The target was a DNA-binding MarR family transcriptional regulator from Bacteria; proteins of this family bind DNA and control transcription.

Target sequence: MLRPYDLGATQWYVLHHLAQDGPIPQRDLVRVLEVERATLSAVVAVLVRKGLVEQVPDGIDQRQKRLRMSKAGLKLWNALPDLAAIHRVAFAGMDKAAVAAAIDILKTATERLEKFSEGK

The binder was a minibinder of four helices, and it began as follows.

Starting design: MSEELKKYASRLKNFFKSIIKKSKLSKKEKKKLEKAADKVEKFAKDPEASAFYAYELMFAFEEAAKKTKDPSFGYAFIAALSLHLFALSEYENS

Modelled complex:
């Protein structure tokens, strides 16, 4: 198993939006995420099957469905690593220019490894 | 949103796929790992998402290195780490 959470990329975006902004009509989420309606519908079906999202009819327009995070979905979302907080702790008090230089060193090392791998 | 991050993610995706293709992983394992590599480019317009998928890819490459004993997955790990930190830096500055 390569990942503890087994989330597809579009699944992650759906959960991210629902965590930040709460329940939303599915039609509006198509617009916000800039995905095709069929693509979002397939992703939502997977999330509902996993028990992470709930899909309920819109009271005004029965063809439109409203999405919300389930209890299990919120629990999974809150268990994901807070990478920004880890980054802030790891580099707390460091000069931003020094952190940027360290990133550039890693990008340079990466470029050297790319060339080495291509050159054999 | 940084065009530099998008270009870097795209370049690294190709590097990851080259390493995966040449490896001794099974066909099923290669396909799964290649799909993971695609996500870092696909979501490069969102630095937080890119950082998350680069982070997940780091662990996948570490596991592949242990399984195959192939040092190329160590190179892929370093590349994924560089993308992870670059994407986080873009996110923190947005």
């Amino acid at each position: 198993m390569l990942r503890p959470y087994d989330l597809g990329a579009t699944q992650w975006y759906v959960l991210h939006h629902l965590a930040q902004d709460g329940p939303i009509p599915q039609r509006d989420l198509v617009r916000v995420l800039e995905v095709e309606r069929a693509t979002l519908s397939a992703v939502v079906a997977v999330l509902v099957r996993k028990g992470l999202v709930e899909q309920v009819p819109d009271g005004i327009d029965q063809r439109q469905k409203r999405l919300r995070m389930s209890k299990a979905g919120l629990k999974l979302w809150n268990a994901l690593p807070d990478l920004a907080a880890i980054h802030r702790v790891a580099f707390a008090g460091m000069d931003k220019a020094a952190v940027a230089a360290a990133i550039d060193i890693l990008k340079t090392a990466t470029e050297r490894l790319e060339k080495f791998s291509e050159g054999k | 949103m940084s065009e530099e991050l998008k270009k870097y993610a795209s370049r690294l995706k190709n590097f990851f796929k080259s390493i995966i293709k040449k490896s001794k992983l099974s066909k099923k394992e290669k396909k799964k790992l290649e799909k993971a590599a695609d996500k870092v480019e696909k979501f490069a317009k969102d630095p937080e998402a890119s950082a998350f998928y680069a982070y997940e890819l780091m662990f996948a490459f570490e596991e592949a290195a242990k399984k195959t004993k192939d040092p190329s997955f160590g190179y892929a790990f370093i590349a994924a780490l560089s993308l992870h930190l670059f994407a986080l830096s873009e996110y923190e500055n947005s």

Every structure and every verdict below came out of a computation; nothing was tested at the bench. Each mutant carried one or more substitutions and was judged against the template, meaning the best design so far.

In the starting pose, the binder's helix 1 lay near the end of the target chain, where binder R11 formed a salt bridge with target E114 and binder F15 packed on target L113 and E114. Helix 4 ran alongside the same region: binder Y75 and I78 both met target L113, and binder L88 reached target L83 and H87. Helix 3 covered the target's early residues, with binder E48 packing on target W12 and hydrogen-bonding to target H16, and binder F52 packing on target W12, L80 and L83. In the loop before helix 3, binder D46 hydrogen-bonded to target Y13.

The first mutant combined F43L, E56Y, I78L and F86D, one substitution in helix 2, one in helix 3 and two in helix 4. Swapped into the template, F43L/E56Y/I78L/F86D was predicted to leave binding to the target about the same, so the starting design remained the template. The contacts did change. Binder residue 43 moved from target A9 to target Y13, and residue 56 from target R3 to target A9. Leucine at 78 had only slight contact around target L113, while D86 gained a salt bridge with target K107, as opposite charges allow. The whole pose also shifted, and contacts from binder D46, E48 and Y55 were lost. Gains and losses may have offset one another, but the four effects cannot be separated.

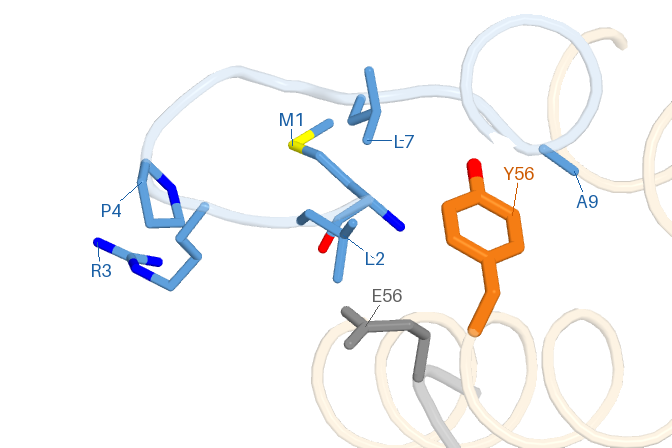
Close-up of E56Y, with the old side chain in gray, the new one in orange and target residues M1, L2, R3, P4, L7 and A9 in blue. Here and below, any dashes link polar atoms that lie close in one sampled model; the description keeps to bonds found in a majority of the models.

The next substitution, S89N, sat in helix 4. By the model's reckoning, the S89N mutant was about as good a binder as the template, which therefore stayed in place. The serine had made only marginal contact with target I103; the longer asparagine packed on it. Elsewhere, binder F59 picked up target R3 and binder E92 picked up target A84. The added contacts were modest, which may be why the predicted ranking hardly moved.

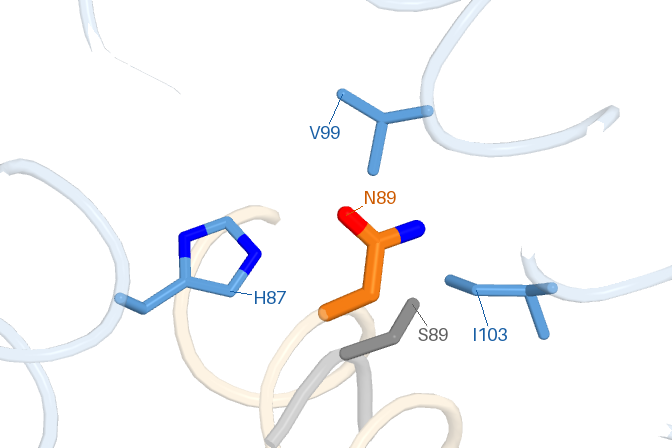
Close-up of S89N, with target residues H87, V99 and I103.

L85F replaced one hydrophobic side chain in helix 4 with a larger, aromatic one. In silico, L85F was not expected to alter affinity appreciably, and the template was unchanged. Binder L85 had packed on target F91 and I103; F85 kept F91 and exchanged I103 for target H87. Binder F15 lost its contact with target L113. One greasy side chain had replaced another, so a near-even exchange is a reasonable reading.

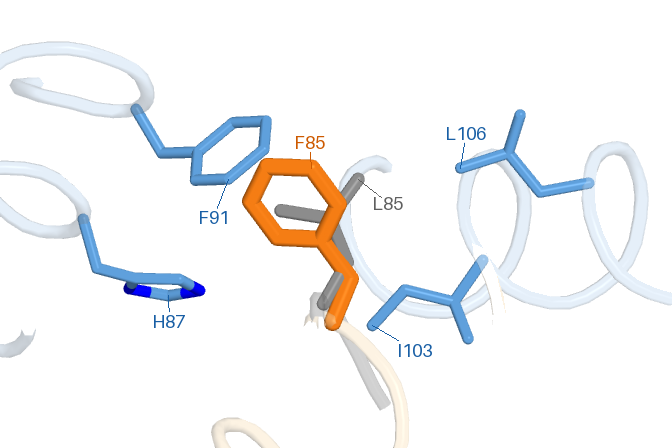
Close-up of L85F, with target residues H87, F91, I103 and L106.

I78A cut back a helix 4 side chain that had packed on target L113. With I78A, the association of the binder with the target seemed, in the prediction, to deteriorate, and the mutant was set aside. Its modelled pose was too uncertain for the new contacts to be read. The likely reason is size: alanine offers far less hydrophobic surface to target L113 than isoleucine does.

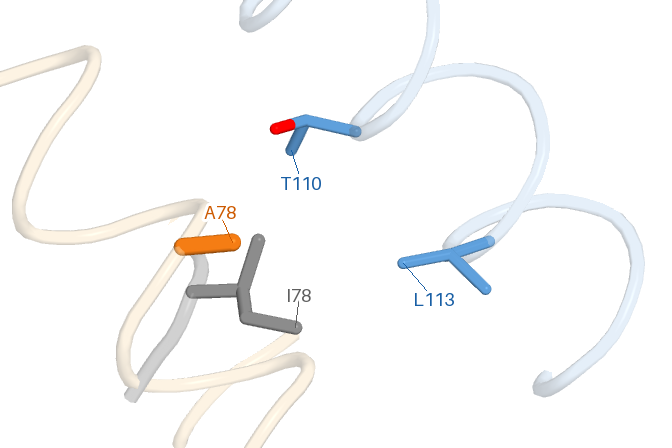
Close-up of I78A, with target residues T110 and L113.

The next mutant joined F52L and A60M in helix 3 to H84V and L85V in helix 4. Mutation: F52L/A60M/H84V/L85V; predicted binding call: weakened relative to the template, which was kept. In the template, binder F52 had packed on target W12, L80 and L83, H84 on target L83, and L85 on target F91 and I103, while A60 only grazed target L2. Three of the four substitutions shortened a side chain that had been in contact, and lost surface may have contributed. No trustworthy pose came back, however, and the blame cannot be divided among the four.

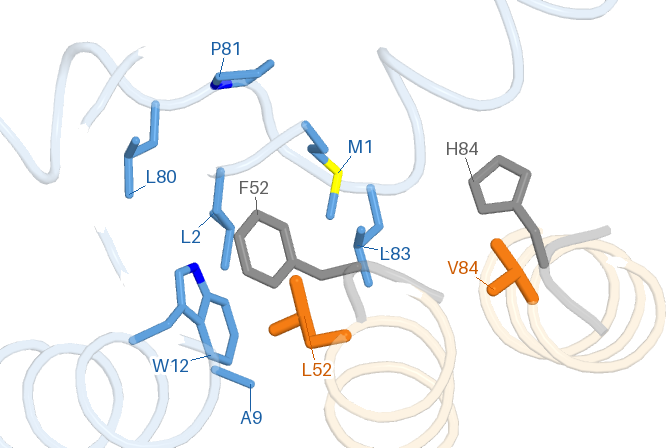
Close-up of F52L and H84V, with target residues M1, L2, A9, W12, L80, P81 and L83.

Then came F52Y in helix 3 together with S89N and E92A in helix 4. Swapped into the template, F52Y/S89N/E92A was predicted to boost binding to the target, and the triple mutant became the new template. Binder Y52 packed on target M1, L2, W12, P81 and L83, and its side chain hydrogen-bonded to the backbone of target P81. Binder N89 now hydrogen-bonded to target H87 as well as packing on target I103, and A92 still packed on H87. Binder Y55 lost target P81 and L83, and H84 lost L83. S89N alone had made no real difference in the starting design, so the gain probably needed F52Y, E92A or the combination. Tyrosine keeps phenylalanine's aromatic ring and adds a polar hydroxyl, which fits the contacts seen at 52.

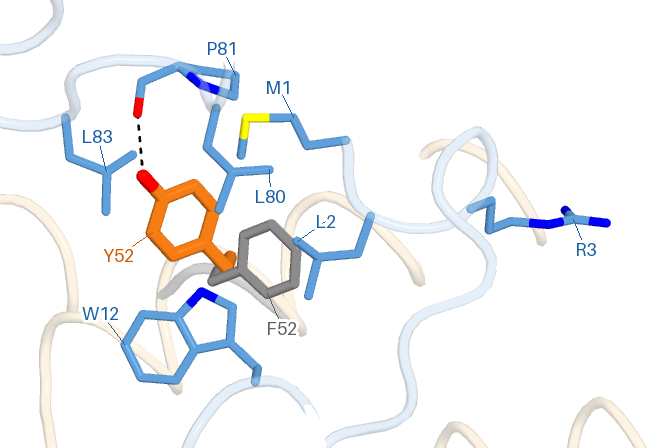
Close-up of F52Y, with target residues M1, L2, R3, W12, L80, P81 and L83.

Y55K changed a helix 3 residue that, in the new template, packed on target M1. By the model's reckoning, the Y55K mutant was a weaker binder than the template, and it was not carried forward. Lysine at 55 held no lasting contact with the target, and binder Y52 lost target L83. If M1 is the true start of the chain, its free amino group would be positively charged, a poor neighbor for another positive charge.

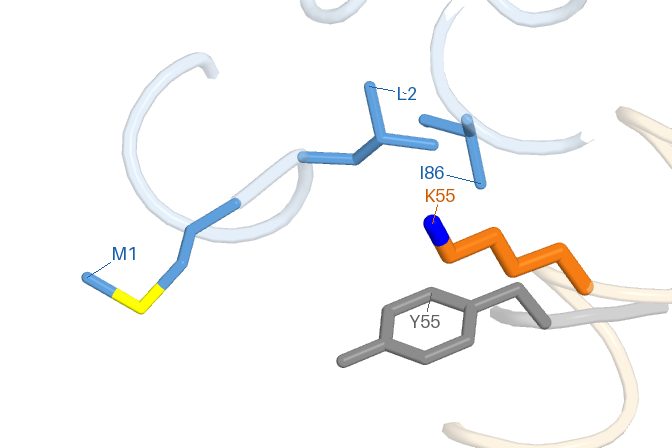
Close-up of Y55K, with target residues M1, L2 and I86.

H84Y placed a larger, aromatic side chain in helix 4. In silico, H84Y was expected to raise affinity for the target, and it joined the template. Its own contacts were thin both before and after: H84 had brushed target M1, and Y84 brushed target L83 and I86. More changed in helix 2, where the side chain of binder K39 hydrogen-bonded to the backbone of target L7, K42 packed on target A9, and F43 packed on target W12. Binder F15 lost target L113. The local contacts do not explain the gain; a slightly resettled pose might.

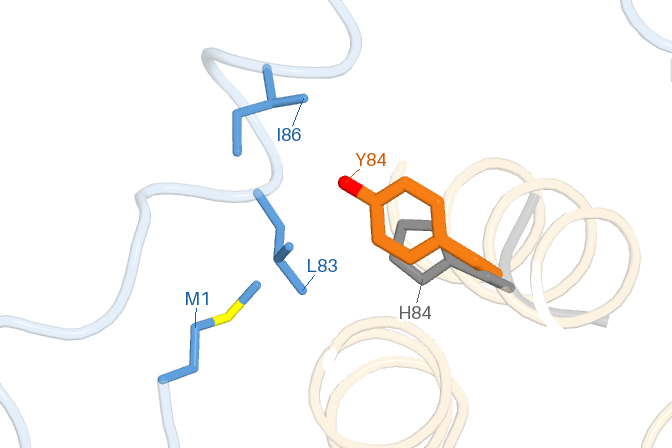
Close-up of H84Y, with target residues M1, L83 and I86.

D46L exchanged a charged loop residue for a hydrophobic one. With D46L, the association of the binder with the target seemed, in the prediction, to hold at about the same level, and the template stayed as it was. Binder D46 had packed on target Y13; L46 packed on Y13 and also on target H16, while binder K45 gained contact with Y13. Evidently the packing here did not depend on the aspartate's charge.

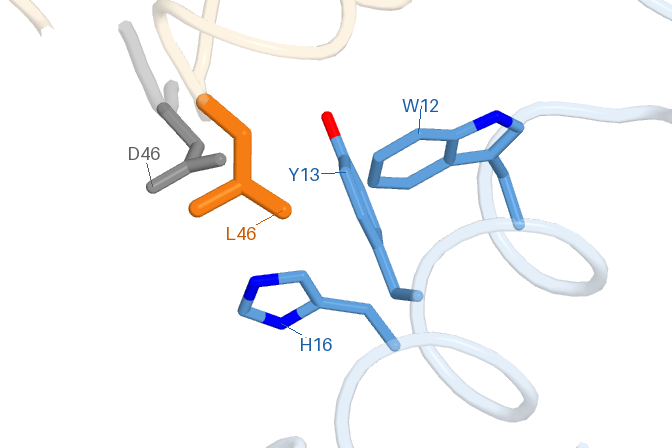
Close-up of D46L, with target residues W12, Y13 and H16.

The following mutant spread its substitutions over two helices: K42M in helix 2, with Y75M and S82D in helix 4. Mutation: K42M/Y75M/S82D; predicted binding call: weakened relative to the template, which was retained. Binder K42 had packed on target A9 and hydrogen-bonded to target Y13 through its own backbone; M42 merely grazed target E34. M75 kept Y75's contacts with target L113 and F116, and D82 kept the hydrogen bond to target T110 while adding target K107. Nearby, binder K39 and F43 lost contacts. The visible losses thus clustered in helix 2, but without single mutants K42M cannot be held responsible.

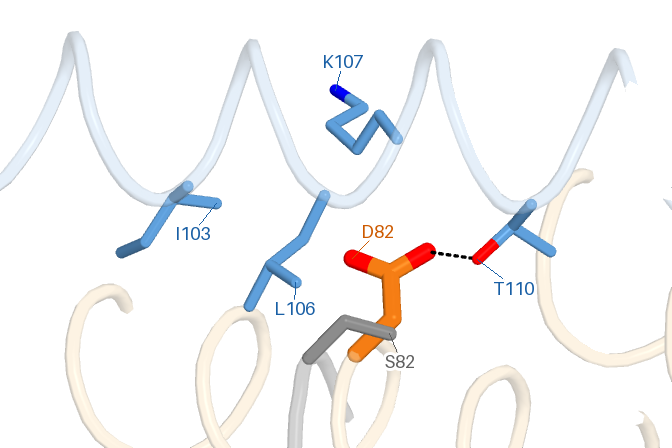
Close-up of S82D, with target residues I103, L106, K107 and T110.

E48K reversed the charge at a helix 3 position facing target W12 and H16. Swapped into the template, E48K was predicted to impair binding to the target, and it was dropped. Lysine still packed on both target residues, but glutamate's hydrogen bond to H16 was gone. Binder K39, K42 and F43 also lost contacts with target L7, A9 and W12, respectively. Histidine can carry a positive charge, so an acidic partner probably suits it better than a basic one.

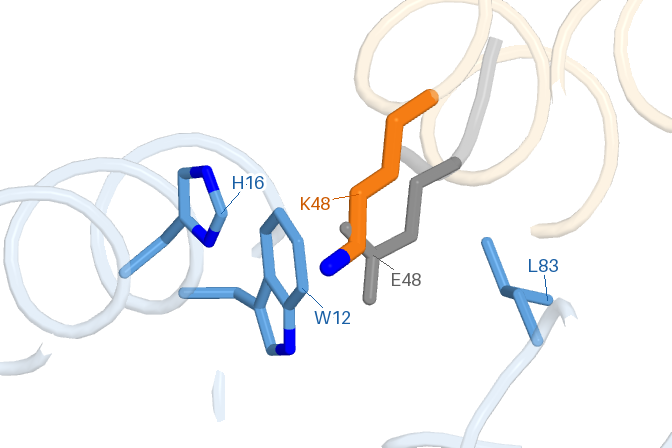
Close-up of E48K, with target residues W12, H16 and L83.

E48K returned in the next mutant, alongside F15L in helix 1 and Y52F in helix 3. By the model's reckoning, the F15L/E48K/Y52F mutant was a far weaker binder than the template, which stood. In the template, binder F15 had packed on target E114, and binder Y52 had packed on target W12, L80, P81 and L83, with its side chain hydrogen-bonded to the backbone of P81. Y52F removed the hydroxyl and so that polar contact. E48K alone had already been predicted to weaken binding, but how much F15L and Y52F added is unknown, since the model did not settle on a readable pose.

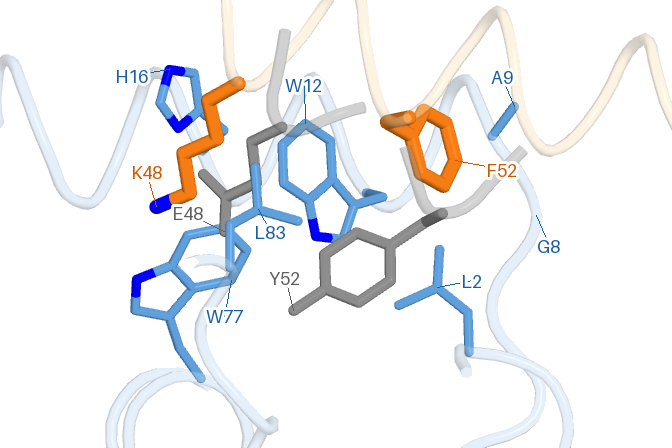
Close-up of Y52F and E48K, with target residues L2, G8, A9, W12, H16, W77 and L83.

A92S was a small change in helix 4, adding a single hydroxyl. In silico, A92S was expected to lower affinity for the target, and the alanine was kept. Both side chains packed on target H87, so the local contact offers no explanation. The differences lay elsewhere: binder K42 lost target A9 and F43 lost target W12, while D46 regained its hydrogen bond to target Y13. Why so small a substitution came with those changes remains unclear.

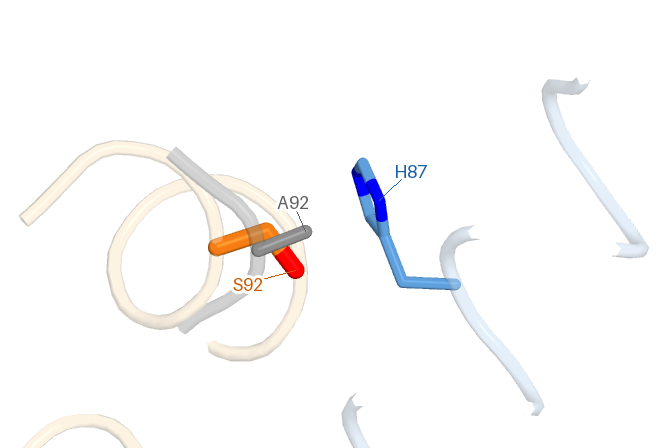
Close-up of A92S, with target residue H87.

The next mutant carried K45Y in the loop, E63R in helix 3, and L88M and N89G in helix 4. With K45Y/E63R/L88M/N89G, the association of the binder with the target seemed, in the prediction, to deteriorate badly, and the template was untouched. Binder K45 had only brushed target Y13, and E63 had no lasting contact. The other two were better engaged: L88 packed on target L83 and H87, and N89 packed on target I103 and hydrogen-bonded to H87. Glycine has no side chain to make that hydrogen bond, a plausible part of the loss. The pose could not be read with confidence, and the four were never separated.

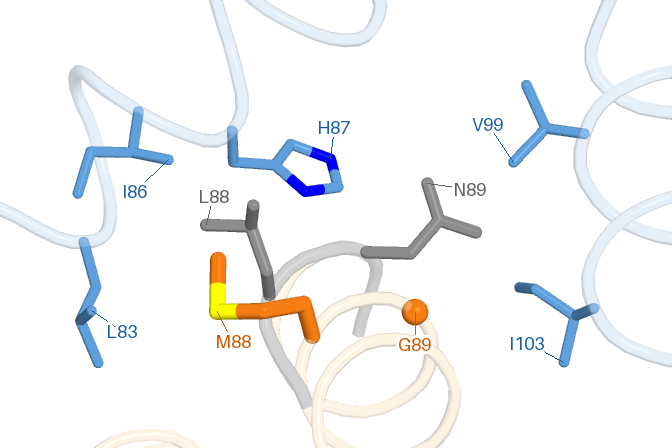
Close-up of L88M and N89G, with target residues L83, I86, H87, V99 and I103.

N93R put a positive charge near the end of helix 4. Mutation: N93R; predicted binding call: weakened relative to the template, which remained in use. Binder N93 had just brushed target K96, and R93 kept no lasting contact at all. Two positive charges repel, which probably explains the separation. Helix 2 rearranged too: binder K39 exchanged the backbone of target L7 for a hydrogen bond to target T10, and K42 and F43 both lost target A9.

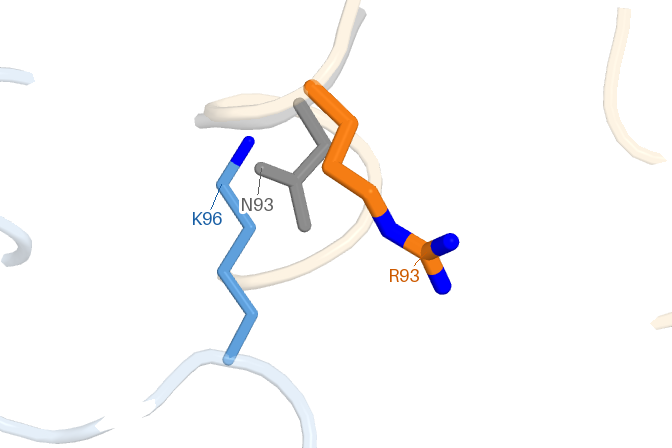
Close-up of N93R, with target residue K96.

E48K appeared again, now with A60E and E63K, all in helix 3. Swapped into the template, E48K/A60E/E63K was predicted to impair binding to the target, and none of the three was kept. Binder K48 packed on target W12 and L83 but no longer hydrogen-bonded to target H16. Positions 60 and 63 had no lasting contact before or after. The result agreed with E48K alone, and the loss of an acidic partner for H16 remains the simplest reading.

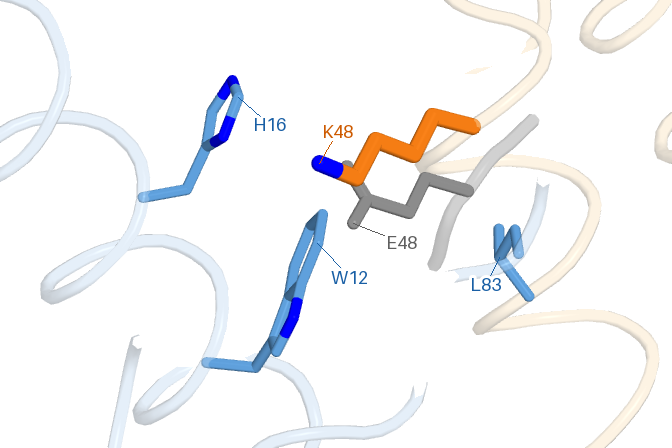
Close-up of E48K in the E48K/A60E/E63K mutant, with target residues W12, H16 and L83.

F59E replaced an aromatic residue in helix 3 with an acidic one. By the model's reckoning, the F59E mutant was a stronger binder than the template, and it became the new template. F59 had made no lasting contact in that template; E59 lightly touched target R3. Opposite charges attract, so glutamate near arginine makes sense, though so slight a contact may not account for the whole gain. Binder K45 also gained target Y13, while K42 lost target A9.

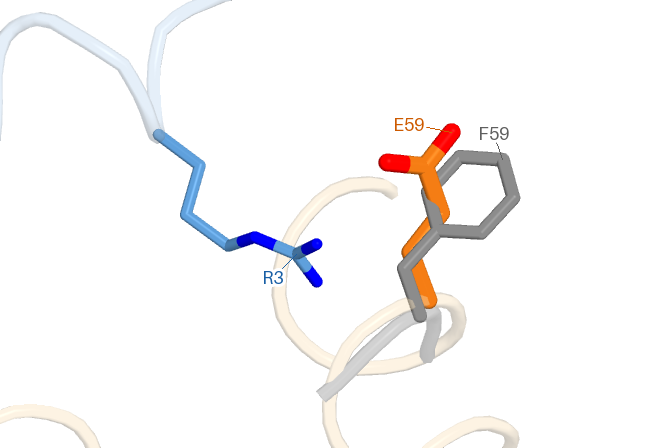
Close-up of F59E, with target residue R3.

The next mutant combined F43L in helix 2, Y55D and E59F in helix 3, and Y75E in helix 4; E59F restored the original phenylalanine. In silico, F43L/Y55D/E59F/Y75E was expected to raise affinity for the target, and all four substitutions entered the template. Binder L43 left target G8, A9 and W12 for target V35. The side chain of D55 hydrogen-bonded to the backbone of target M1, where Y55 had held nothing lasting. F59 packed on target R3. E75 kept target L113 and F116 and added a salt bridge with target K120, a natural pairing of opposite charges. Elsewhere, binder K45 formed a salt bridge with target E34 and D46 hydrogen-bonded to target Y13, while K39 lost its salt bridge with target D6. The gain belongs to the set, not to any one member.

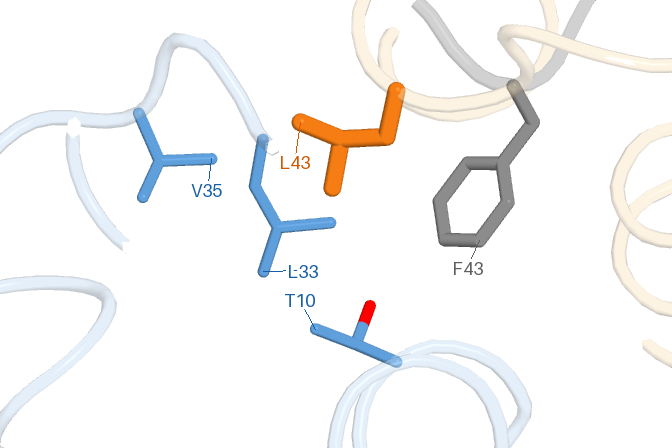
Close-up of F43L, with the old binder laid onto the new pose and target residues T10, L33 and V35.

That mutant closed the series as the best design overall. It was predicted to bind far better than the starting design, with a confidently modelled interface. It differed from the start by F43L, F52Y, Y55D, Y75E, H84Y, S89N and E92A.

Final design: MSEELKKYASRLKNFFKSIIKKSKLSKKEKKKLEKAADKVEKLAKDPEASAYYADELMFAFEEAAKKTKDPSFGEAFIAALSLYLFALNEYANS

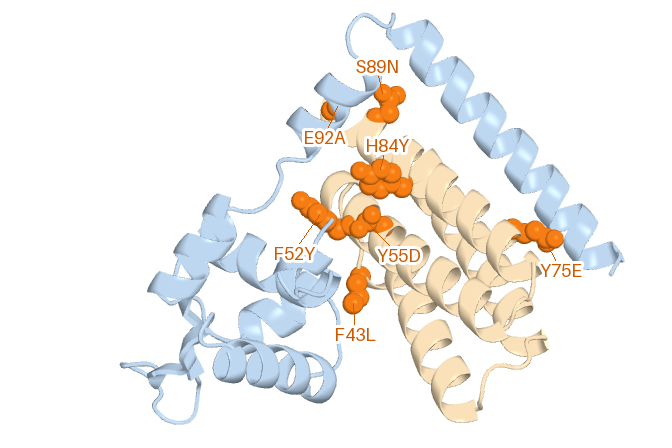
The whole final complex, with the target in pale blue, the binder in pale orange and the side chains that differ from the start shown as orange spheres.

What, then, did this target want from a binder? Along helix 4, the predictions favored a bulky hydrophobic residue at 78 to meet target L113: alanine was marked down, whereas leucine appeared only in a mutant that came out level. Position 85 accepted leucine or phenylalanine. At 84, tyrosine was preferred to histidine, for reasons the contacts leave open. At 92, alanine was preferred to serine. Asparagine at 89 was neutral by itself in the starting design but hydrogen-bonded to target H87 in the final one. Glutamate at 75 paired with target K120, though its benefit was never isolated.

In helix 3, the predictions favored an acid at 48, beside target W12 and H16; lysine there was marked down alone and in both combinations that included it. Tyrosine at 52 suited the patch around target W12, P81 and L83, combining an aromatic ring with a hydroxyl, but it was tested only in company. Aspartate at 55 suited target M1, again with the credit shared. Position 59, near target R3, remains open: glutamate improved on phenylalanine in one template, yet phenylalanine returned in a group that did better still.

The clearest warning concerns charge. New positive side chains at 48, 55 and 93, near target H16, M1 and K96, were each predicted to weaken binding when tried alone. Positive charge is not unwelcome everywhere, since binder R11 paired with target E114 and binder K45 with target E34. The predictions favor matching each charge to its immediate neighbor, keeping hydrophobic bulk against target L113, and treating any substitution seen only in a group as a lead to be tested singly.